# Substitutions in a nanobody directed at a bacterial pyrophosphokinase

Target, 2-amino-4-hydroxy-6-hydroxymethyldihydropteridine pyrophosphokinase from Pseudomonadota: MKLAYVALGANLGDPIATVRAAIEALAALPGHRLKAVSSLYRTAPVGLLGQPDFINAVVALETPLLPESLLAELFAIEARFGRQRGIRNAPRTLDLDLLFHGDSHSDDPRLTLPHPRMHERAFVLAPLAEIAPAFILPGHGPITGLLDACADQGIERLPATALAA

Starting binder, a 119-residue nanobody (VHH): QLQLVESGGGLVQPGGSLRLSCEASGSDFGLYLMAWYRQAPGKQRELVAWINYFGITDYADSVKGRFTISRDNAKNTVYLQMNSLRPEDTAIYYCAAELRDLRDHTEHWGKGTPVTVSS

Folding the sequences together gives this model.
Amino acid sequence: MKLAYVALGANLGDPIATVRAAIEALAALPGHRLKAVSSLYRTAPVGLLGQPDFINAVVALETPLLPESLLAELFAIEARFGRQRGIRNAPRTLDLDLLFHGDSHSDDPRLTLPHPRMHERAFVLAPLAEIAPAFILPGHGPITGLLDACADQGIERLPATALAA
Amino acid sequence: QLQLVESGGGLVQPGGSLRLSCEASGSDFGLYLMAWYRQAPGKQRELVAWINYFGITDYADSVKGRFTISRDNAKNTVYLQMNSLRPEDTAIYYCAAELRDLRDHTEHWGKGTPVTVSS
């Protein structure tokens, strides 16, 4: 069993309900256990004109799967929340990203671990810092300092009732 | 920018076989998740099969056991072997490529190749 961190994002339809349902889907994977769930965060769509705000979260998940197999499961979950068929180039309704998988390090561009760009994104760093505040990102430093460097990115932590049923 | 060109479609009898090919031009083919979609007249486009950059595959229930997706990264090509074809497999088949990173999505679509299954 390894501890993996997964970032969730949605901005179409009912994104709060989508993120909540995706967290449940991750917890329901065979042999998996949900170890931590961040608050939901509302974040601005940087560089995405005309897009609604995102709802983001990060979870810590105990997994029996190797990184490649877990990534395939994440894609399968995204496909279940896929865009309306018949609409060419429709935006995605759910994004799931693998941030960490235990102590795994990989320079494979197909599956770089730790995730190579999370240090630039408040919508990952804020929820991750909530559930793993002592985290030191290899090559980049403490997560709290990285979050401070993203202060110009609009982000709002939602109350705990947004996550609760 | 990745460009996708499908080929191999046509008219086939029920129970027959076809092999679709999708050739990609451009860089970084090996980083893309590749998929086949289909759209019958008057229907919504549906996912048929996908293969990721590690060779892990999945299929729609309606084609599982009959269709096989594969990729050849040296030739920048993805294939769909379609066996035991049925009239309900009649559709335009589209090749798609996806590269994503957090919120950033890049999708490419081919123009489609028609498949008709009829006696």

The site had two parts. The binder's CDR1 and CDR2 lay against a helical surface of the target (Glu68, Leu71, Ala72, Phe75) and its Asp108–Leu111 loop. CDR3 reached a region where the target's acidic (Glu78, Asp95, Asp97), basic (Arg92, Arg117, Arg121) and hydrophobic (Phe54, Phe123, Val124) residues were interspersed.

All structures and effects on binding described here were computed predictions rather than laboratory results. Each step modified the best design up to that point, termed the template. Numbering is sequential along each chain and follows no antibody scheme.

## Arg103Val

The Arg103Val variant was predicted to bind less strongly than the starting template. In CDR3, Arg103 had hydrogen-bonded to target Thr43 and the Ala44 backbone while resting against target Phe54 and Phe123. The variant could not be placed reliably, but valine lacks arginine's reach and hydrogen-bond donors, which probably accounted for the loss. Arg103 was retained.

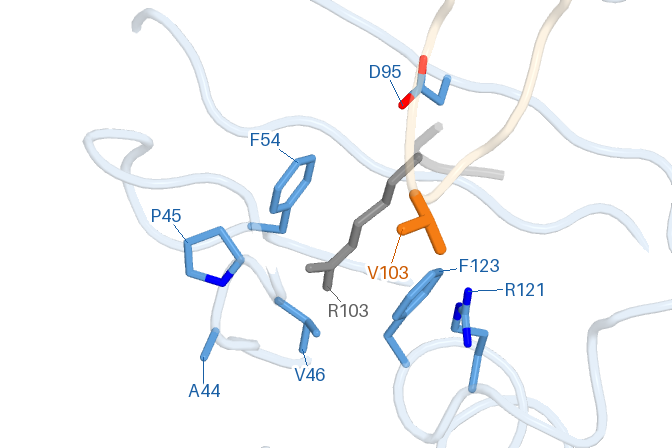
Arg103Val laid onto the earlier design's pose, with the old side chain in gray, the new one in orange and target residues, including Ala44, Phe54 and Phe123, in blue. Only one of the repeated predictions is pictured each time, with dashes for its possible hydrogen bonds; the description keeps to bonds found in a majority of the models.

## Phe54Gly

As a variant of the template, Phe54Gly was a weaker predicted binder. The binder's Phe54, in CDR2, had lain against target Glu68, Asp108, Arg110 and Leu111. No dependable complex emerged with glycine, which presumably gave up this packing and loosened the loop. The template was unchanged.

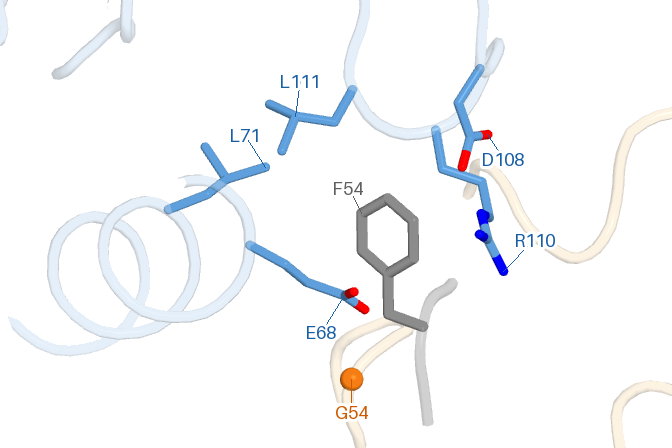
Binder Phe54Gly beside target Glu68, Asp108, Arg110 and Leu111.

## Arg100Lys

With Arg100Lys, modelled engagement with the target intensified. At this CDR3 position, lysine preserved the salt bridges to target Glu78 and Asp97 and the hydrogen bond to the Leu96 backbone, but avoided arginine's close approach to target Arg92. Relief of that repulsion may explain the gain.

Elsewhere, binder Asp101 came close to the like-charged target Asp97, and binder Ile56 and His105 lost packing against target Glu68 and Asp95, respectively. The variant became the template.

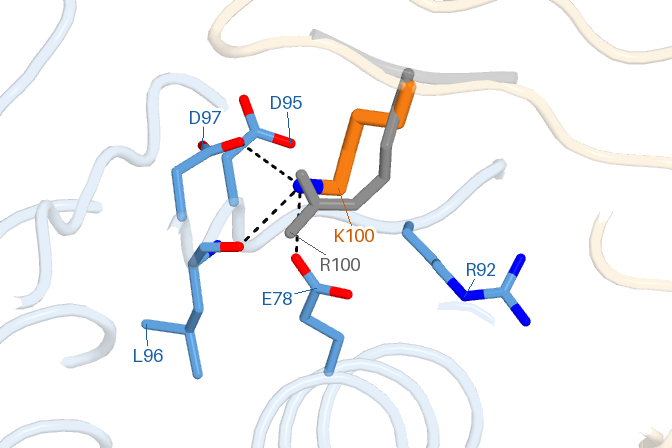
Arg100Lys among target Glu78, Arg92, Leu96 and Asp97.

## Asp101Arg

On this prediction, Asp101Arg made binding much weaker. Asp101 in CDR3 had formed a salt bridge with target Arg117 and a hydrogen bond with target His115. The variant's placement was uncertain, but reversing the charge plausibly turned attraction to Arg117 into repulsion. Aspartate was kept.

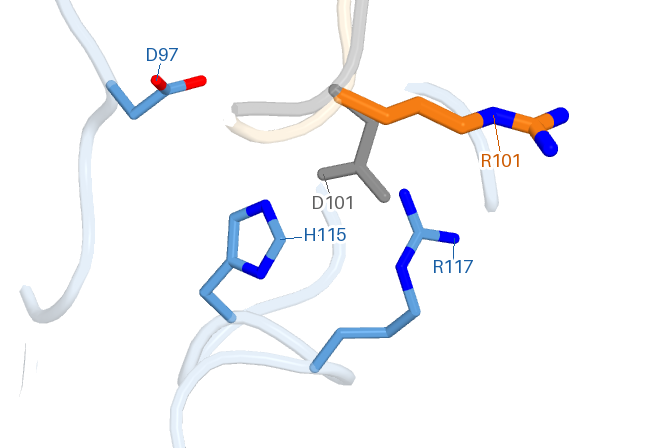
Asp101Arg near target Asp97, His115 and Arg117.

## Tyr53Arg/His105Tyr

Per the model, Tyr53Arg/His105Tyr probably impaired recognition of the target. Tyr53 in CDR2 had contacted target Leu71 and Arg110, with its backbone hydrogen-bonded to the latter. Arginine instead lay against target Phe75 and Arg110 and bonded to the Arg110 backbone. In CDR3, His105Tyr exchanged a hydrogen bond to target Asp95 for packing against target Arg92.

The binder also shifted. Its Leu33 and Trp50 left target Phe75, and its Phe54 moved from target Leu111 onto Leu71, Ala72 and Phe75. This step could not separate the two substitutions, and neither was adopted.

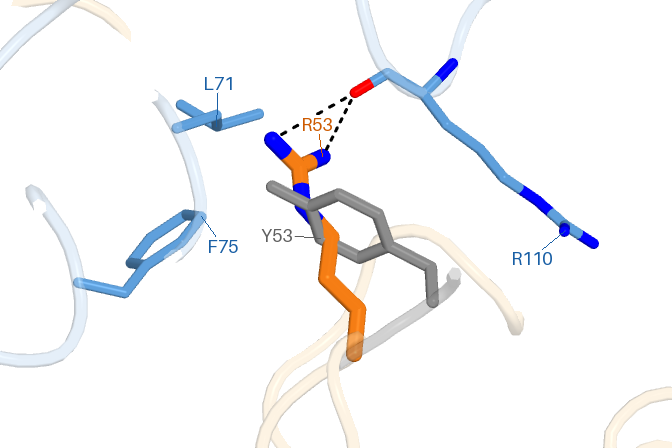
Tyr53Arg with target Leu71, Phe75 and Arg110.

## Tyr53Arg

Assessed alone, Tyr53Arg was predicted to bind less strongly than the template. Whether anything replaced tyrosine's contacts with target Leu71 and Arg110 was unclear, as the complex was poorly defined. A long cationic side chain may have been ill suited beside Arg110. The substitution was thus unfavorable by itself and was dropped, while the effect of His105Tyr remained unknown.

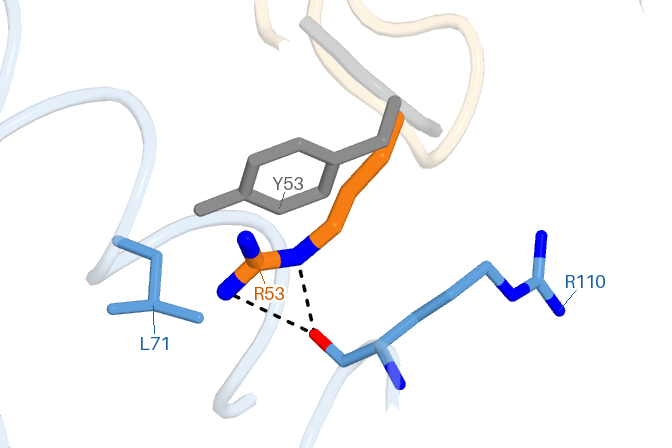
Tyr53Arg beside target Leu71 and Arg110.

## Leu33Ile/Phe54Tyr

Leu33Ile/Phe54Tyr yielded a weaker computed binder than the template. Leu33 in CDR1 had touched target Phe75, and binder Phe54 had rested on target Glu68, Arg110 and Leu111. Although both substitutions were conservative, one moving a branch point and the other adding a hydroxyl, no reliable arrangement was obtained. The loss could not be assigned to either, and both were discarded.

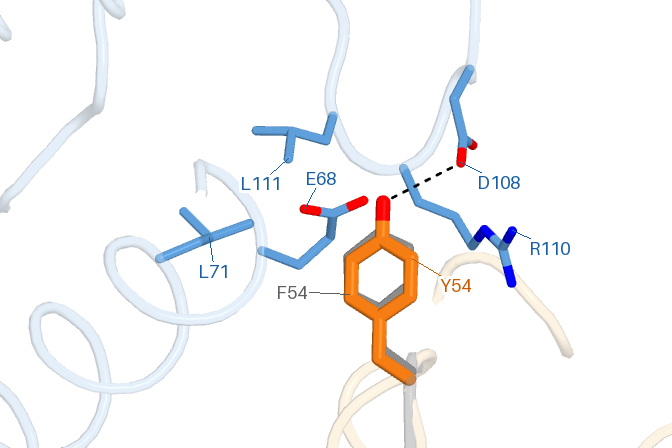
Binder Phe54Tyr near target Glu68, Leu71, Arg110 and Leu111.

## Leu102Asp

The Leu102Asp variant's predicted engagement with the target faded sharply. Leu102 in CDR3 had nestled among target Asp97, His115, Phe123 and Val124, with its backbone hydrogen-bonded to Asp97. The new contacts could not be established, but burying a carboxylate beside hydrophobic residues and another acid was probably costly. Leucine stayed.

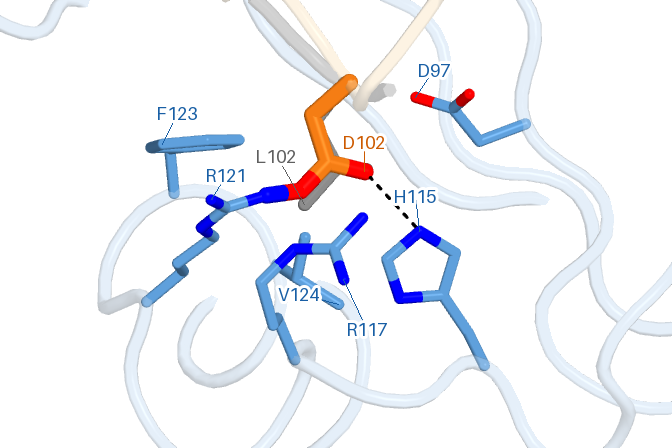
Leu102Asp among target Asp97, His115, Phe123 and Val124.

## Tyr53Thr

Tyr53Thr made binding much stronger in the prediction. Threonine gave up tyrosine's contact with target Leu71 but kept the packing and backbone hydrogen bond with target Arg110. Binder Lys100 also gained packing against target Asp95. These modest changes did not fully explain so large a gain, although a compact residue may have let CDR2 settle more comfortably. Thr53 joined Lys100 in the template.

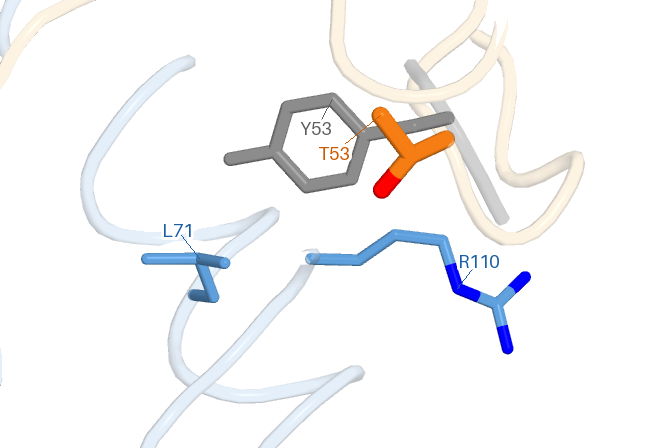
Tyr53Thr beside target Leu71 and Arg110.

## Asn52Gln

According to the model, Asn52Gln probably impaired recognition. Asn52 in CDR2 had only grazed target Glu68 and Ala72. The longer glutamine made fuller contact with Ala72, and binder His105 gained a hydrogen bond to target Arg92. However, binder Thr53 lost its backbone bond to target Arg110, and binder Lys100 its packing against target Asp95. These losses apparently outweighed the additions, and Asn52 was retained.

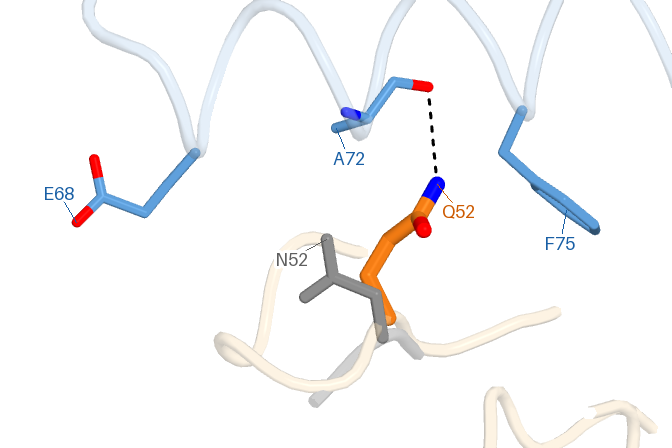
Asn52Gln facing target Glu68, Ala72 and Phe75.

## Lys100Tyr

The Lys100Tyr variant was computed to bind far less strongly than the template. Lys100 had paired with target Glu78 and Asp97, touched Asp95 and bonded to the Leu96 backbone. No trustworthy binding geometry was found for tyrosine. Being neutral, it could not supply the salt bridges that lysine and arginine had made, a likely reason for the decline. Lysine was kept.

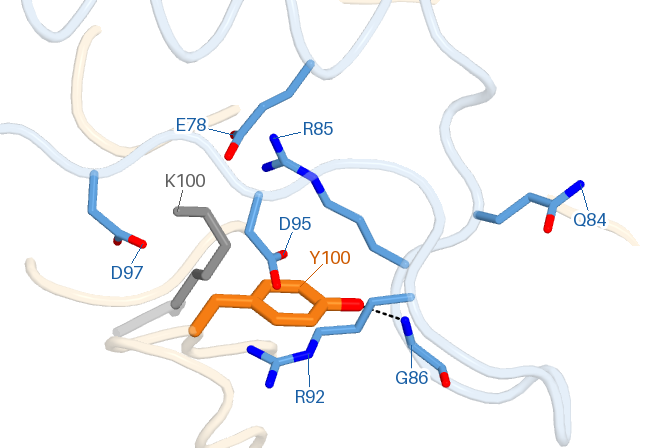
Lys100Tyr with target Glu78, Arg92, Asp95 and Asp97.

## Arg103Lys/His105Lys

Relative to the template, Arg103Lys/His105Lys was a much weaker predicted binder. Arg103 had hydrogen-bonded to target Thr43, Asn56 and the Ala44 backbone and lain against target Phe54 and Phe123. Binder His105 had contacted target Arg92 and bonded to Asp95. The variant's position was unresolved. Keeping a positive charge at 103 was insufficient in this combination, but either substitution could have caused the loss. Neither was carried forward.

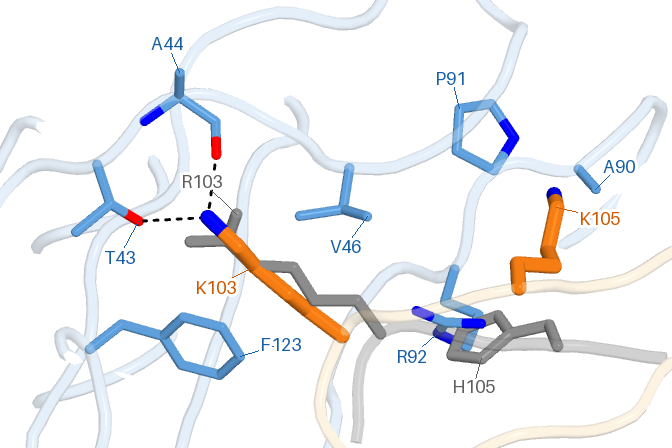
Arg103Lys/His105Lys near target Thr43, Ala44, Arg92 and Phe123.

## Arg103Phe

With Arg103Phe, modelled engagement fell steeply. The ring kept contact with target Phe123 and settled against target Ala7, Leu8, Gly9, Asp95 and Asp97, while the residue's backbone bonded to Asp97. Arginine's hydrogen bonds to target Thr43, Ala44 and Asn56 disappeared, as did the salt bridge between binder Lys100 and target Asp97.

Binder Leu102 and Asp104 gained contacts with target Arg117, but the new interactions seemingly could not replace the lost polar ones. Arg103 remained in the template.

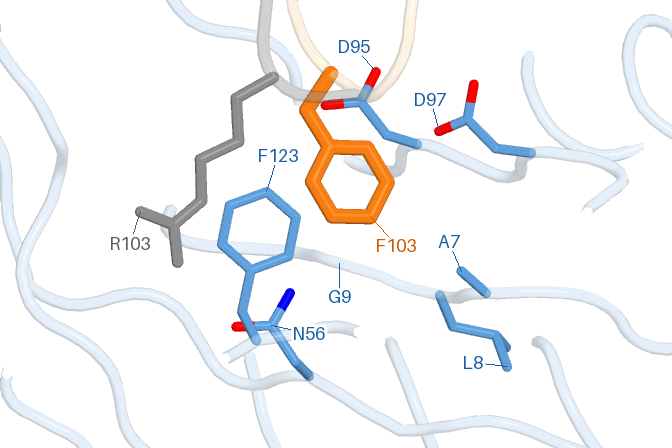
Arg103Phe among target Ala7, Leu8, Gly9, Asp95, Asp97 and Phe123.

## Asp101Ser

On this prediction, Asp101Ser made binding weaker. Serine kept a hydrogen bond to target His115 and removed the repulsion from target Asp97, but replaced the salt bridge to target Arg117 with hydrogen bonds. Binder Asp104 now paired with Arg117 and binder Leu102 leaned on it, while binder Lys100 lost contact with target Asp95. Together with the larger loss for arginine, this suggested a preference for negative charge at 101. Aspartate was retained.

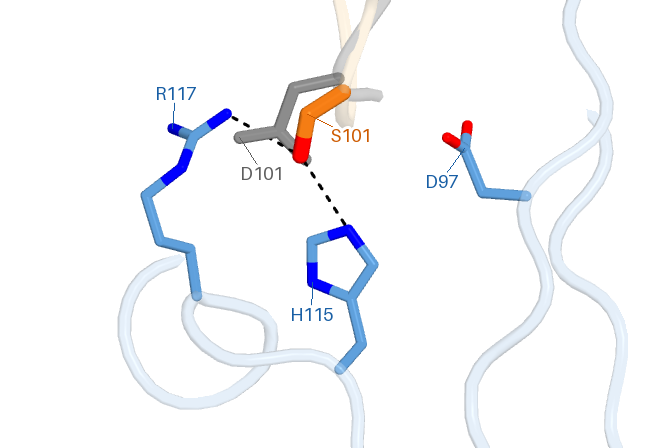
Asp101Ser beside target Asp97, His115 and Arg117.

## Leu102Ile

Per the model, Leu102Ile probably impaired recognition severely. Leucine had fitted against target Asp97, His115, Phe123 and Val124, whereas its isomer gave no credible complex. Hydrophobicity alone therefore appeared insufficient. Branching nearer the main chain may have disturbed the fit or the backbone bond to target Asp97. The template was unchanged.

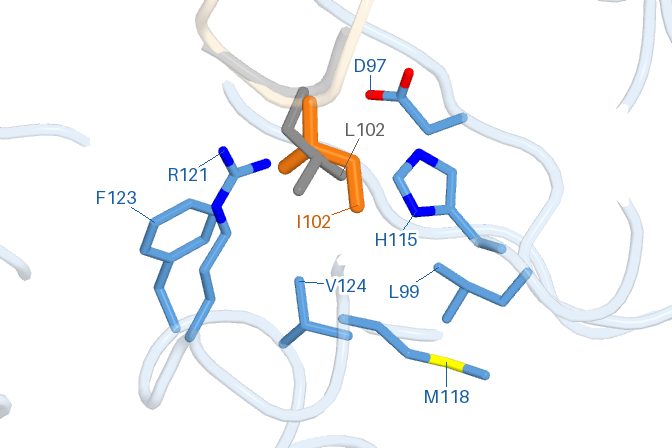
Leu102Ile among target Asp97, His115, Phe123 and Val124.

## Thr53Pro/Ile56His

The Thr53Pro/Ile56His variant was predicted to bind more strongly than the template. In CDR2, Pro53 maintained threonine's packing and backbone hydrogen bond with target Arg110, and His56 rested on target Ala72 as isoleucine had. The contacts thus did not explain the gain. Proline may have stiffened the loop in a suitable shape, but neither substitution was tested alone. Both were adopted.

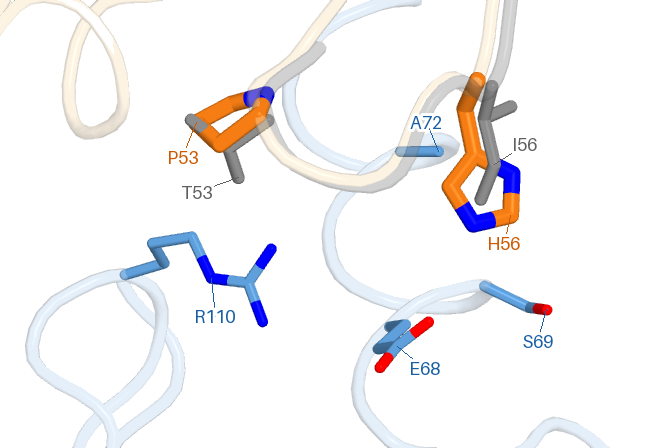
Thr53Pro/Ile56His with target Glu68, Ser69, Ala72 and Arg110.

## Tyr53Pro/Ile56His/Arg100Lys and the target's preferences

The best design overall carried Tyr53Pro/Ile56His/Arg100Lys. It was predicted to bind far more strongly than the starting nanobody, and its interface was modelled with confidence.

Final sequence: QLQLVESGGGLVQPGGSLRLSCEASGSDFGLYLMAWYRQAPGKQRELVAWINPFGHTDYADSVKGRFTISRDNAKNTVYLQMNSLRPEDTAIYYCAAELKDLRDHTEHWGKGTPVTVSS

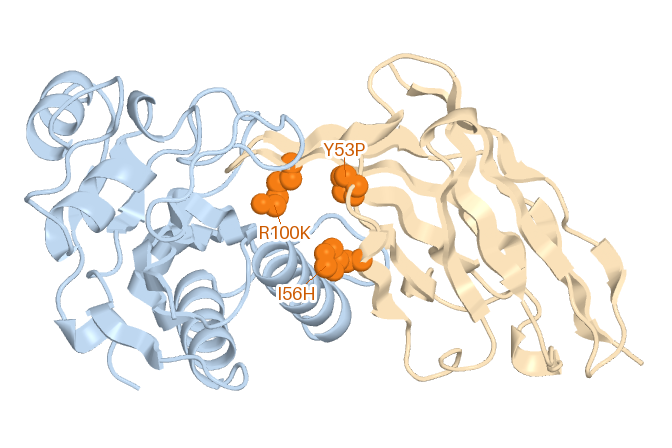
The whole final complex, with the target in pale blue, the binder in pale orange and the side chains that differ from the start as orange spheres.

The predictions favored a closely specified CDR3: lysine at 100 for target Glu78 and Asp97, aspartate at 101 for target His115 and Arg117, leucine at 102 against target Phe123 and Val124, and arginine at 103 to hydrogen-bond with target Thr43, Ala44 and Asn56. In CDR2, they favored phenylalanine at 54 and a compact residue at 53 that preserved the backbone bond to target Arg110, either threonine or, with histidine at 56, proline.

They disfavored removing the charge at binder positions 100, 101 or 103, reversing it at 101, and placing an acidic or β-branched residue at 102. Glutamine at 52, arginine at 53 and glycine at 54 were also best avoided, as was extra packing gained at the expense of established hydrogen bonds and salt bridges.